The target is At1g62350, a pentatricopeptide repeat-containing protein from Arabidopsis thaliana. The site is a long, mostly helical surface where charged side chains alternate with hydrophobic patches.

Target sequence: MSKEGLIAAKELKRLQTQSVRLDRFIGSHVSRLLKSDLVSVLAEFQRQNQVFLCMKLYEVVRREIWYRPDMFFYRDMLMMLARNKKVDETKKVWEDLKKEEVLFDQHTFGDLVRGFLDNELPLEAMRLYGEMRESPDRPLSLPFRVILKGLVPYPELREKVKDDFLELFPGMIVYDPPEDICEDSDEEARTDSDLE

Starting design, a 78-residue minibinder with three helices: MRRRNFSEEEEIEYEFYVEFFREELRGHYYWLKDSGLTNEEVIEYFEVWANNFEKEKDYVKEDAFKKVLNELKRELSQ

The two are predicted to dock like this:
């Protein structure tokens, strides 16, 4: 992160309890940062779990006419919000990306579902799983394996997703929780050719 | 090595995304390995992301991501 980005990050943290002054600083200084500095500051606040400042910068990035956020921008926001258990903010970000017609690929869906499961948000995770299943993209087996690992604490939900997986990929093996899980790369590496 | 002529602004963005993707892919690699994926399955996972950048015609991110993915492939073959 550049010195200009570091200075902006420090000032944003200093001003975060002073809403009028914060908004003025954003409008006058933050909006003039280089794209790379703005993205870096947002990424740093995501790592620091600075949810309020992340939401402020999220709106700045979305309003910039020279910058069009991609699916990774929204994914990173959602993963940070999952870590911080921010359900209302998650709903807002989801509504925004739907309006922008952002499409996640099946692997990104798998990552998001898993992220919400790992953070004890199974209801939100299963809603995202529903979106994954309704996606126009062809299902892939690897996202299901990622999700099923995250569903170990939720046996009823895991059974449902396991049934979906075996219906879509007959012949693949799903091992049950840790005492039953084996590293069997040979069988898994020989999955249906349309998945390779 | 970069395949396209980028403007000065795009060169700055490219160099930023090369470093950004190095951090991203390293962290994600370990997360996928924790889920039981083989190195070959992890590479397949990342190839889909590369294809998404290509489909969206985000050439700066595409070139940066492919550079980093090739670095990972080389490391995993050792």
């Amino acid at each position: 992160m550049s010195k200009e980005g570091l200075i902006a990050a420090k000032e944003l943290k200093r001003l975060q309890t002073q809403s009028v002054r914060l908004d003025r600083f954003i409008g006058s200084h933050v909006s003039r940062l280089l794209k790379s500095d703005l993205v870096s500051v947002l990424a740093e606040f995501q790592r620091q779990n600075q949810v309020f400042l992340c939401m402020k910068l999220y709106e700045v990035v979305r309003r910039e006419i020279w910058y069009r956020p991609d699916m990774f921008f929204y994914r990173d926001m959602l993963m940070m919000l999952a870590r911080n258990k921010k359900v209302d903010e998650t709903k807002k970000v989801w509504e925004d990306l739907k309006k922008e017609e952002v499409l996640f690929d099946q692997h990104t869906f798998g990552d998001l579902v898993r992220g919400f499961l790992d953070n004890e948000l199974p209801l939100e995770a299963m809603r995202l799983y529903g979106e994954m299943r309704e996606s126009p993209d062809r299902p892939l087996s690897l996202p299901f394996r990622v999700i099923l690992k995250g569903l170990v604490p939720y046996p009823e939900l895991r059974e449902k997703v396991k049934d979906d997986f075996l219906e879509l990929f007959p012949g693949m093996i799903v091992y049950d929780p840790p005492e039953d899980i084996c590293e069997d790369s040979d069988e898994e590496a020989r999955t249906d050719s349309d998945l390779e | 090595m970069r395949r396209r002529n980028f403007s000065e602004e795009e060169e700055i963005e490219y160099e930023f995304y090369v470093e950004f993707f190095r951090e991203e892919l390293r962290g994600h690699y370990y997360w996928l390995k924790d889920s039981g994926l083989t190195n070959e399955e992890v590479i397949e996972y990342f190839e889909v992301w590369a294809n998404n950048f290509e489909k969206e015609k985000d050439y700066v991110k595409e070139d940066a991501f492919k550079k980093v993915l090739n670095e990972l492939k080389r490391e995993l073959s050792q």

Every structure and binding outcome here is a computer prediction, and none has been measured. Each round mutates the template, meaning the best design so far.

Round 1 tries E13W in the binder's first helix, where the glutamate lies against the target's K35 and forms a salt bridge with it. Relative to the starting design, E13W is predicted to bind better, and it becomes the template. The tryptophan keeps contact with K35 and also reaches the target's S36, V39 and Y67. In this setting, the broad ring probably covers enough surface to repay the lost charge pair.

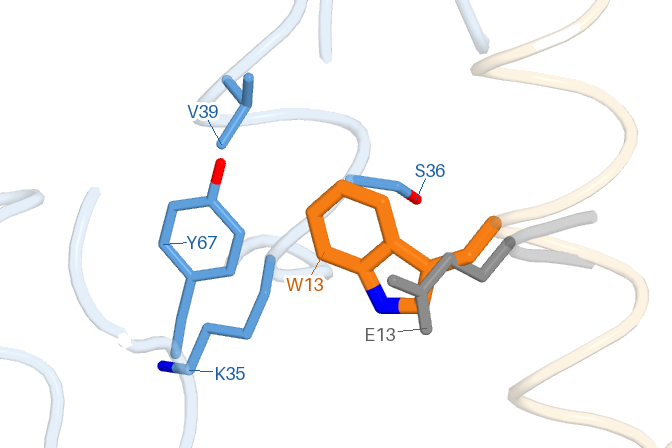
E13W beside target K35, S36, V39 and Y67, with the old side chain in gray, the new one in orange and target residues in blue. The close-ups each come from a single predicted structure, whose polar contacts are dashed; a bond that most other predictions lack is treated as absent in the text.

Round 2 combines W13E/E24A/W49P/F53V. In the template, W13 covers the patch around target K35, E24 pairs with target R75, and W49 and F53 in helix 2 both rest on target F72. W49 also hydrogen-bonds to target D105. In this variant the modelled interaction is weakened, so the template stays.

E13 regains its salt bridge, but A24 and P49 make no lasting contact, V53 only grazes target L103, and the binder shifts. Uncovering F72 and putting a proline in a helix are both plausible costs, though the round cannot separate them.

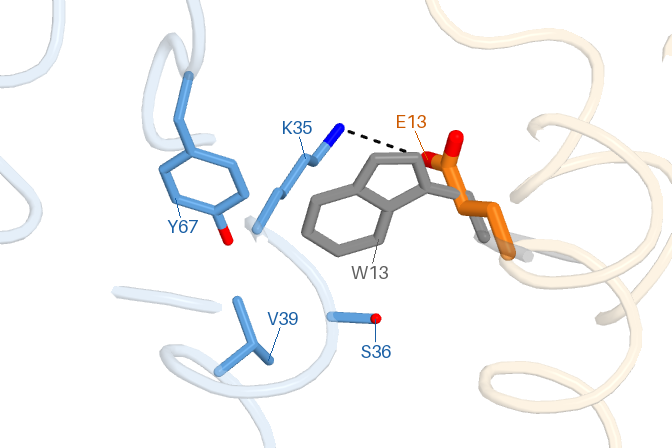
W13E beside target K35, S36, V39 and Y67.

Round 3 tests I12R/W49D. I12, in helix 1, only brushes target S36, while W49 touches target F72 and D105. Predicted affinity is far higher than the template's, and both mutations carry forward.

R12 now lies against target L34, and D49 hydrogen-bonds to target H107, despite sitting near the negatively charged D105. Arginine's reach may help, as may a small polar group beside the histidine, but the gain belongs to the pair.

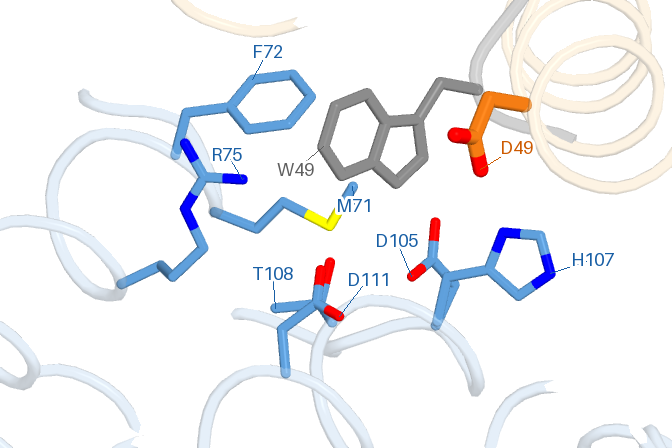
W49D among target residues including F72, D105 and H107.

Round 4 brings in F20W/E23Q/S35W/L37E. In helix 1, F20 touches target F72, E23 pairs with target R47, and S35 hydrogen-bonds to target R114 while nestling against V146 and K149. L37, in the following loop, leans on target L142. In terms of predicted binding, the set leaves the binder far inferior to the template, and it is dropped.

The binder can no longer be placed reliably, so there are no new contacts to interpret. Perhaps tryptophan is too bulky for position 35, or a charge at 37 is a poor partner for leucine.

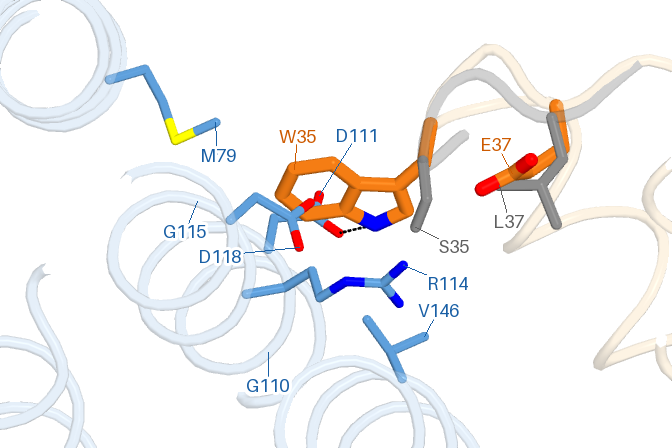
S35W/L37E, with the old binder laid onto the new pose, near target M79, D111, R114 and V146.

Round 5 tries F16A/F20K/E23I/N52T. F16 rests on target V39 and S40, F20 on target F72, and E23 pairs with target R47, while N52 in helix 2 just reaches target D105. Once these mutations are introduced, the computed interaction strengthens, and the variant takes over as template.

K20 lies along target A43 and forms a salt bridge with D76, although the target's positive R75 is close. I23 leans on R47, T52 meets F72, and A16 makes only glancing contact. The binder's E24 loses its salt bridge to R75. One reading is that lysine supplies a useful charge pair while threonine helps keep F72 covered.

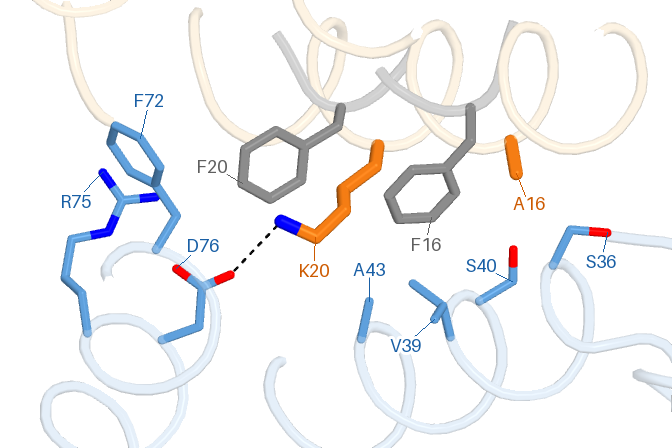
F20K/F16A beside target residues including V39, S40, A43, F72 and D76.

Round 6 tests W13E/K20L/N51R. W13 spans the target's K35 patch, K20 touches target A43 and D76, and N51 in helix 2 has no regular partner. Relative to the template, this variant is expected to bind about the same, and it is not kept.

E13 pairs with K35, L20 keeps only A43, and R51 stays unengaged. The binder's R26 and Y29 pick up contacts with the target's C-terminal tail, so gains and losses may be cancelling.

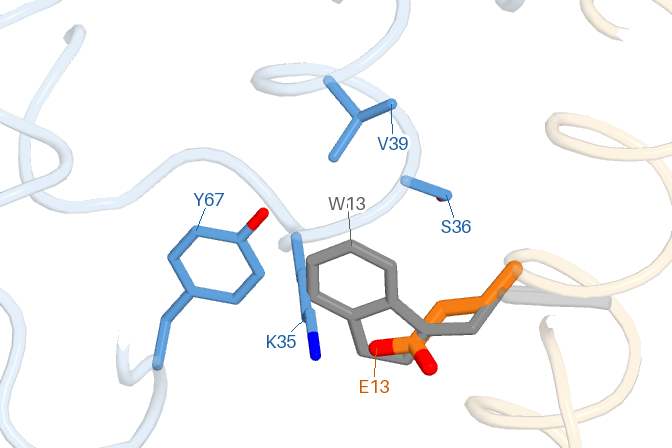
W13E with target K35, S36, V39 and Y67.

Round 7 combines W13E/A16V/D49M/K61F. W13 holds its usual patch, A16 skims target S36 and S40, D49 sits against target F72 near D105, and K61 in helix 3 forms a salt bridge with target D70. In this variant the predicted interaction is weakened, and the template stands.

E13 and V16 both touch S36, M49 stays on F72, and F61 hardly reaches D70. Removing the like-charge pairing at 49 is not enough to rescue the set, and the lost salt bridge at 61 may contribute to the decline.

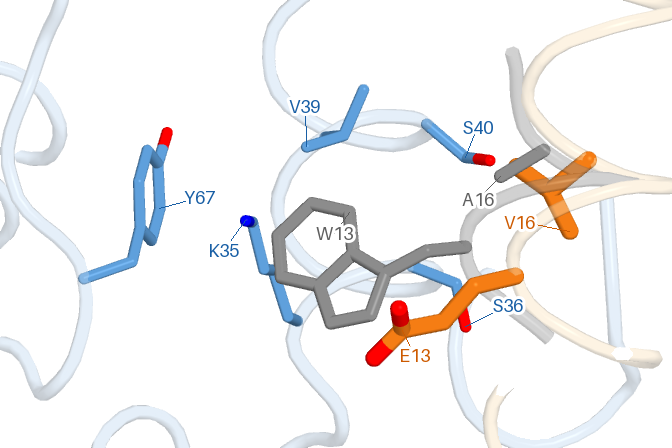
W13E/A16V beside target K35, S36, V39, S40 and Y67.

Round 8 makes W13E/S35A/N70D. W13 touches target K35, S36, V39 and Y67. S35 hydrogen-bonds to target R114 beside V146 and K149, and the binder's N70, in helix 3, makes no stable contact. Predicted affinity is higher than the template's, so all three mutations carry forward.

E13 rests on K35 and S36, A35 keeps V146 and K149 without the hydrogen bond, and position 70 remains unengaged. The binder's Y45 also gains contact with V146. Alanine favors helices and may suit this partly hydrophobic spot, though its effect is not isolated. The tryptophan that helped alone in round 1 is dispensable in this combination.

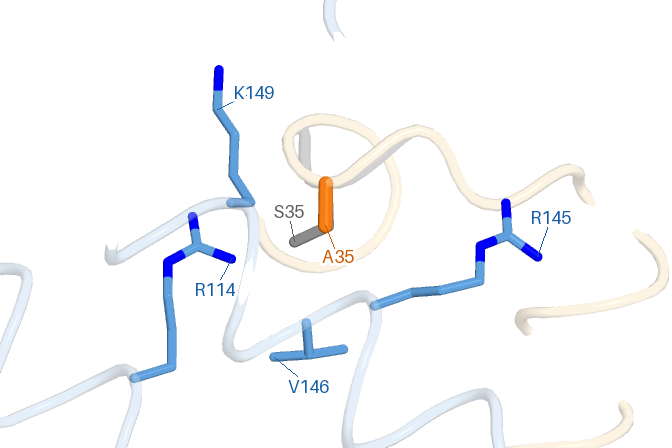
S35A beside target R114, R145, V146 and K149.

Round 9 tries L37W/E41M/Y45L/D58K. L37 and the helix 2 residues E41 and Y45 gather around target L142, with E41 also pairing with target R145. Y45 touches target V146 and hydrogen-bonds to the target's D111 and H107 backbone. D58, in a loop, sits near the like-charged target D70. For binding, the set is predicted to make the binder far inferior to the template, and it is discarded.

The binder adopts a different pose, with W37 on target R145 and Y175, M41 on Y175, L45 on R145, and K58 out of contact. The original cluster around L142 probably helps fix the binder's orientation.

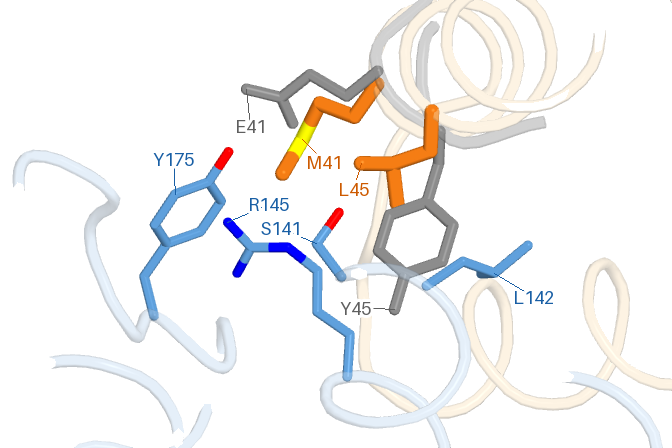
Y45L/E41M, with the old binder laid onto the new pose, near target S141, L142, R145 and Y175.

Round 10 tests E56M, at a helix 2 position with no persistent target contact. Once it is introduced, the modelled interaction weakens sharply, and E56 stays. No dependable pose emerges, and the contacts do not explain why. The glutamate might support the binder's own fold or charge balance.

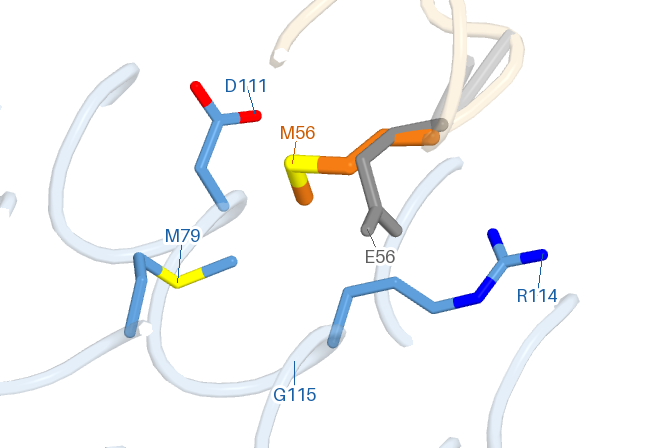
E56M, with the old binder laid onto the new pose and target M79, D111, R114 and G115 drawn.

Round 11 combines A16V/K20Y/I23F/A35S, all in helix 1. A16 touches target S36, K20 target A43 and D76, I23 target R47, and A35 target V146 and K149. Relative to the template, the variant is predicted to bind worse, and it is set aside.

The new residues keep those neighbors, and S35 recovers its hydrogen bond to target R114. Y20, however, trades the D76 salt bridge for a hydrogen bond. That may cost something, but round 6 loses the same bridge with little net change. A preference for alanine at 35 would also fit, echoing round 8.

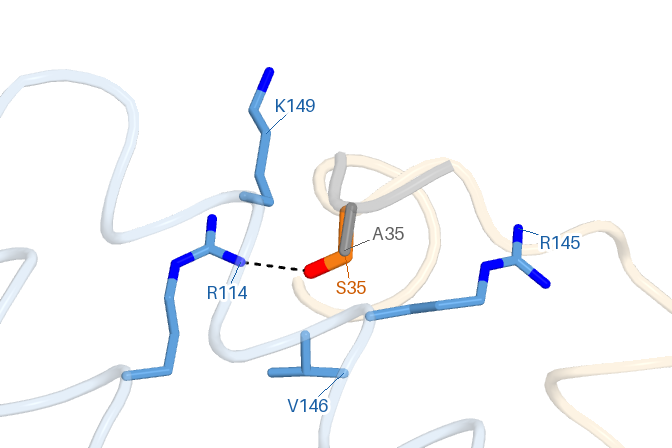
A35S beside target R114, R145, V146 and K149.

Round 12 makes K20Y/I23E/Y45W/T52S. K20 pairs with target D76, I23 touches target R47, Y45 hydrogen-bonds to target H107 and D111, and T52 rests on target F72. In this variant the computed interaction is weakened, so the template is unchanged.

Y20 again hydrogen-bonds to D76, E23 forms a salt bridge with R47, and S52 stays on F72. W45 covers the tyrosine's old patch plus target P143, but loses its hydrogen bonds. This suggests that a larger ring may not replace a well-placed hydroxyl, though the other mutations could share the blame.

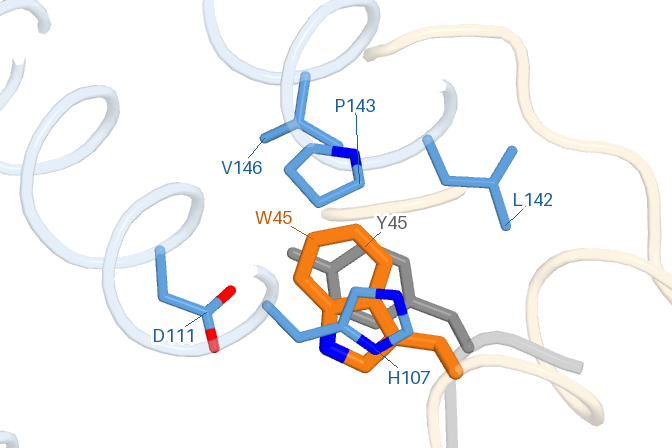
Y45W among target H107, D111, L142, P143 and V146.

Round 13 tries S7N/K61Q. S7, in the N-terminal loop, has no regular partner, and K61 pairs with target D70. Predicted affinity is similar to the template's, and neither mutation is kept. N7 stays free and Q61 hydrogen-bonds to D70, so a neutral polar partner may be enough here, something the phenylalanine of round 7 cannot offer.

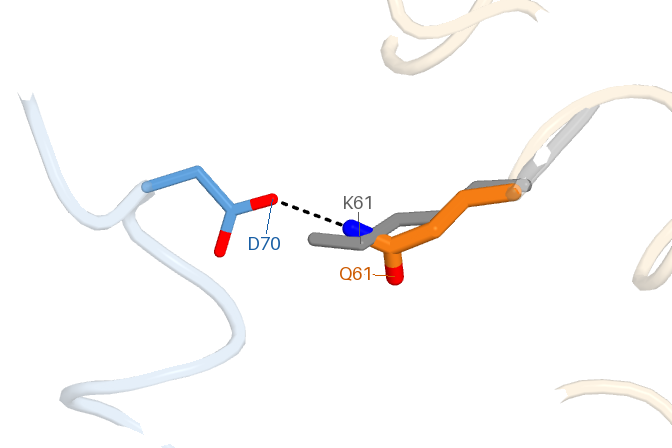
K61Q beside target D70.

Round 14 tests K67L in helix 3, where the lysine makes no lasting target contact. In terms of modelled binding, it leaves the binder on par with the template, which stays. L67 is also off the interface, a likely reason for the tie. The binder's R26 and Y29 again reach the target's tail, with no evident benefit.

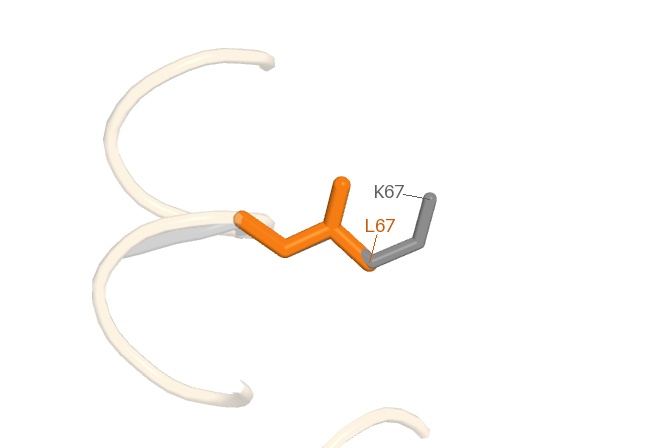
K67L, with no target residue close enough to be drawn.

The best design overall comes from round 8 and is predicted to bind far better than the start. It carries I12R/F16A/F20K/E23I/S35A/W49D/N52T/N70D, with position 13 back at its original glutamate.

Final sequence: MRRRNFSEEEEREYEAYVEKFRIELRGHYYWLKDAGLTNEEVIEYFEVDANTFEKEKDYVKEDAFKKVLDELKRELSQ

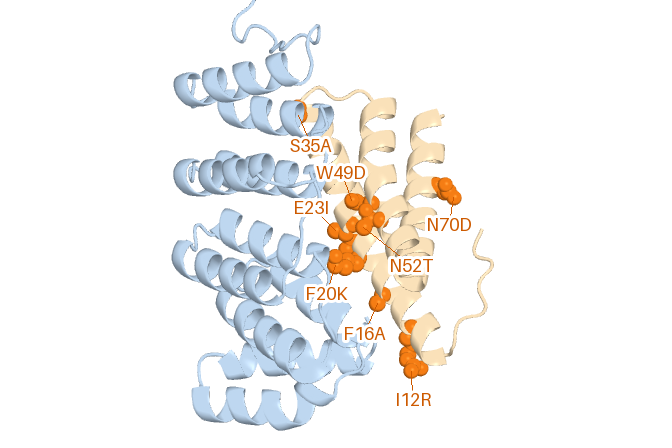
The final complex, with the target in pale blue, the binder in pale orange and side chains that differ from the start as orange spheres.

The predictions favor a binder that lays two helices along this site. Its core keeps W31 against the target's M79, D111, R114 and G115, flanked by polar contacts from H28 and D34, though these three positions are never varied. Beside them, the favored arrangement has a tyrosine at 45 hydrogen-bonding to target H107 and D111, a leucine at 37 on target L142, a glutamate at 41 facing target R145, and a small residue at 35.

Further along, the favored combination has arginine at 12 on target L34, alanine at 16, lysine at 20 near target D76 and isoleucine at 23 against target R47, with D49, T52 and F53 surrounding target F72. Position 13 can work with tryptophan or glutamate, and 61 with lysine or glutamine.

Most of these preferences are inferred from grouped mutations. With that caveat, the predictions argue against bulk at 35, proline at 49, stripping contacts from target F72 and rebuilding the cluster around target L142. They also favor keeping the binder's E56, since methionine there carries a large predicted cost even though the glutamate has no steady partner on the target.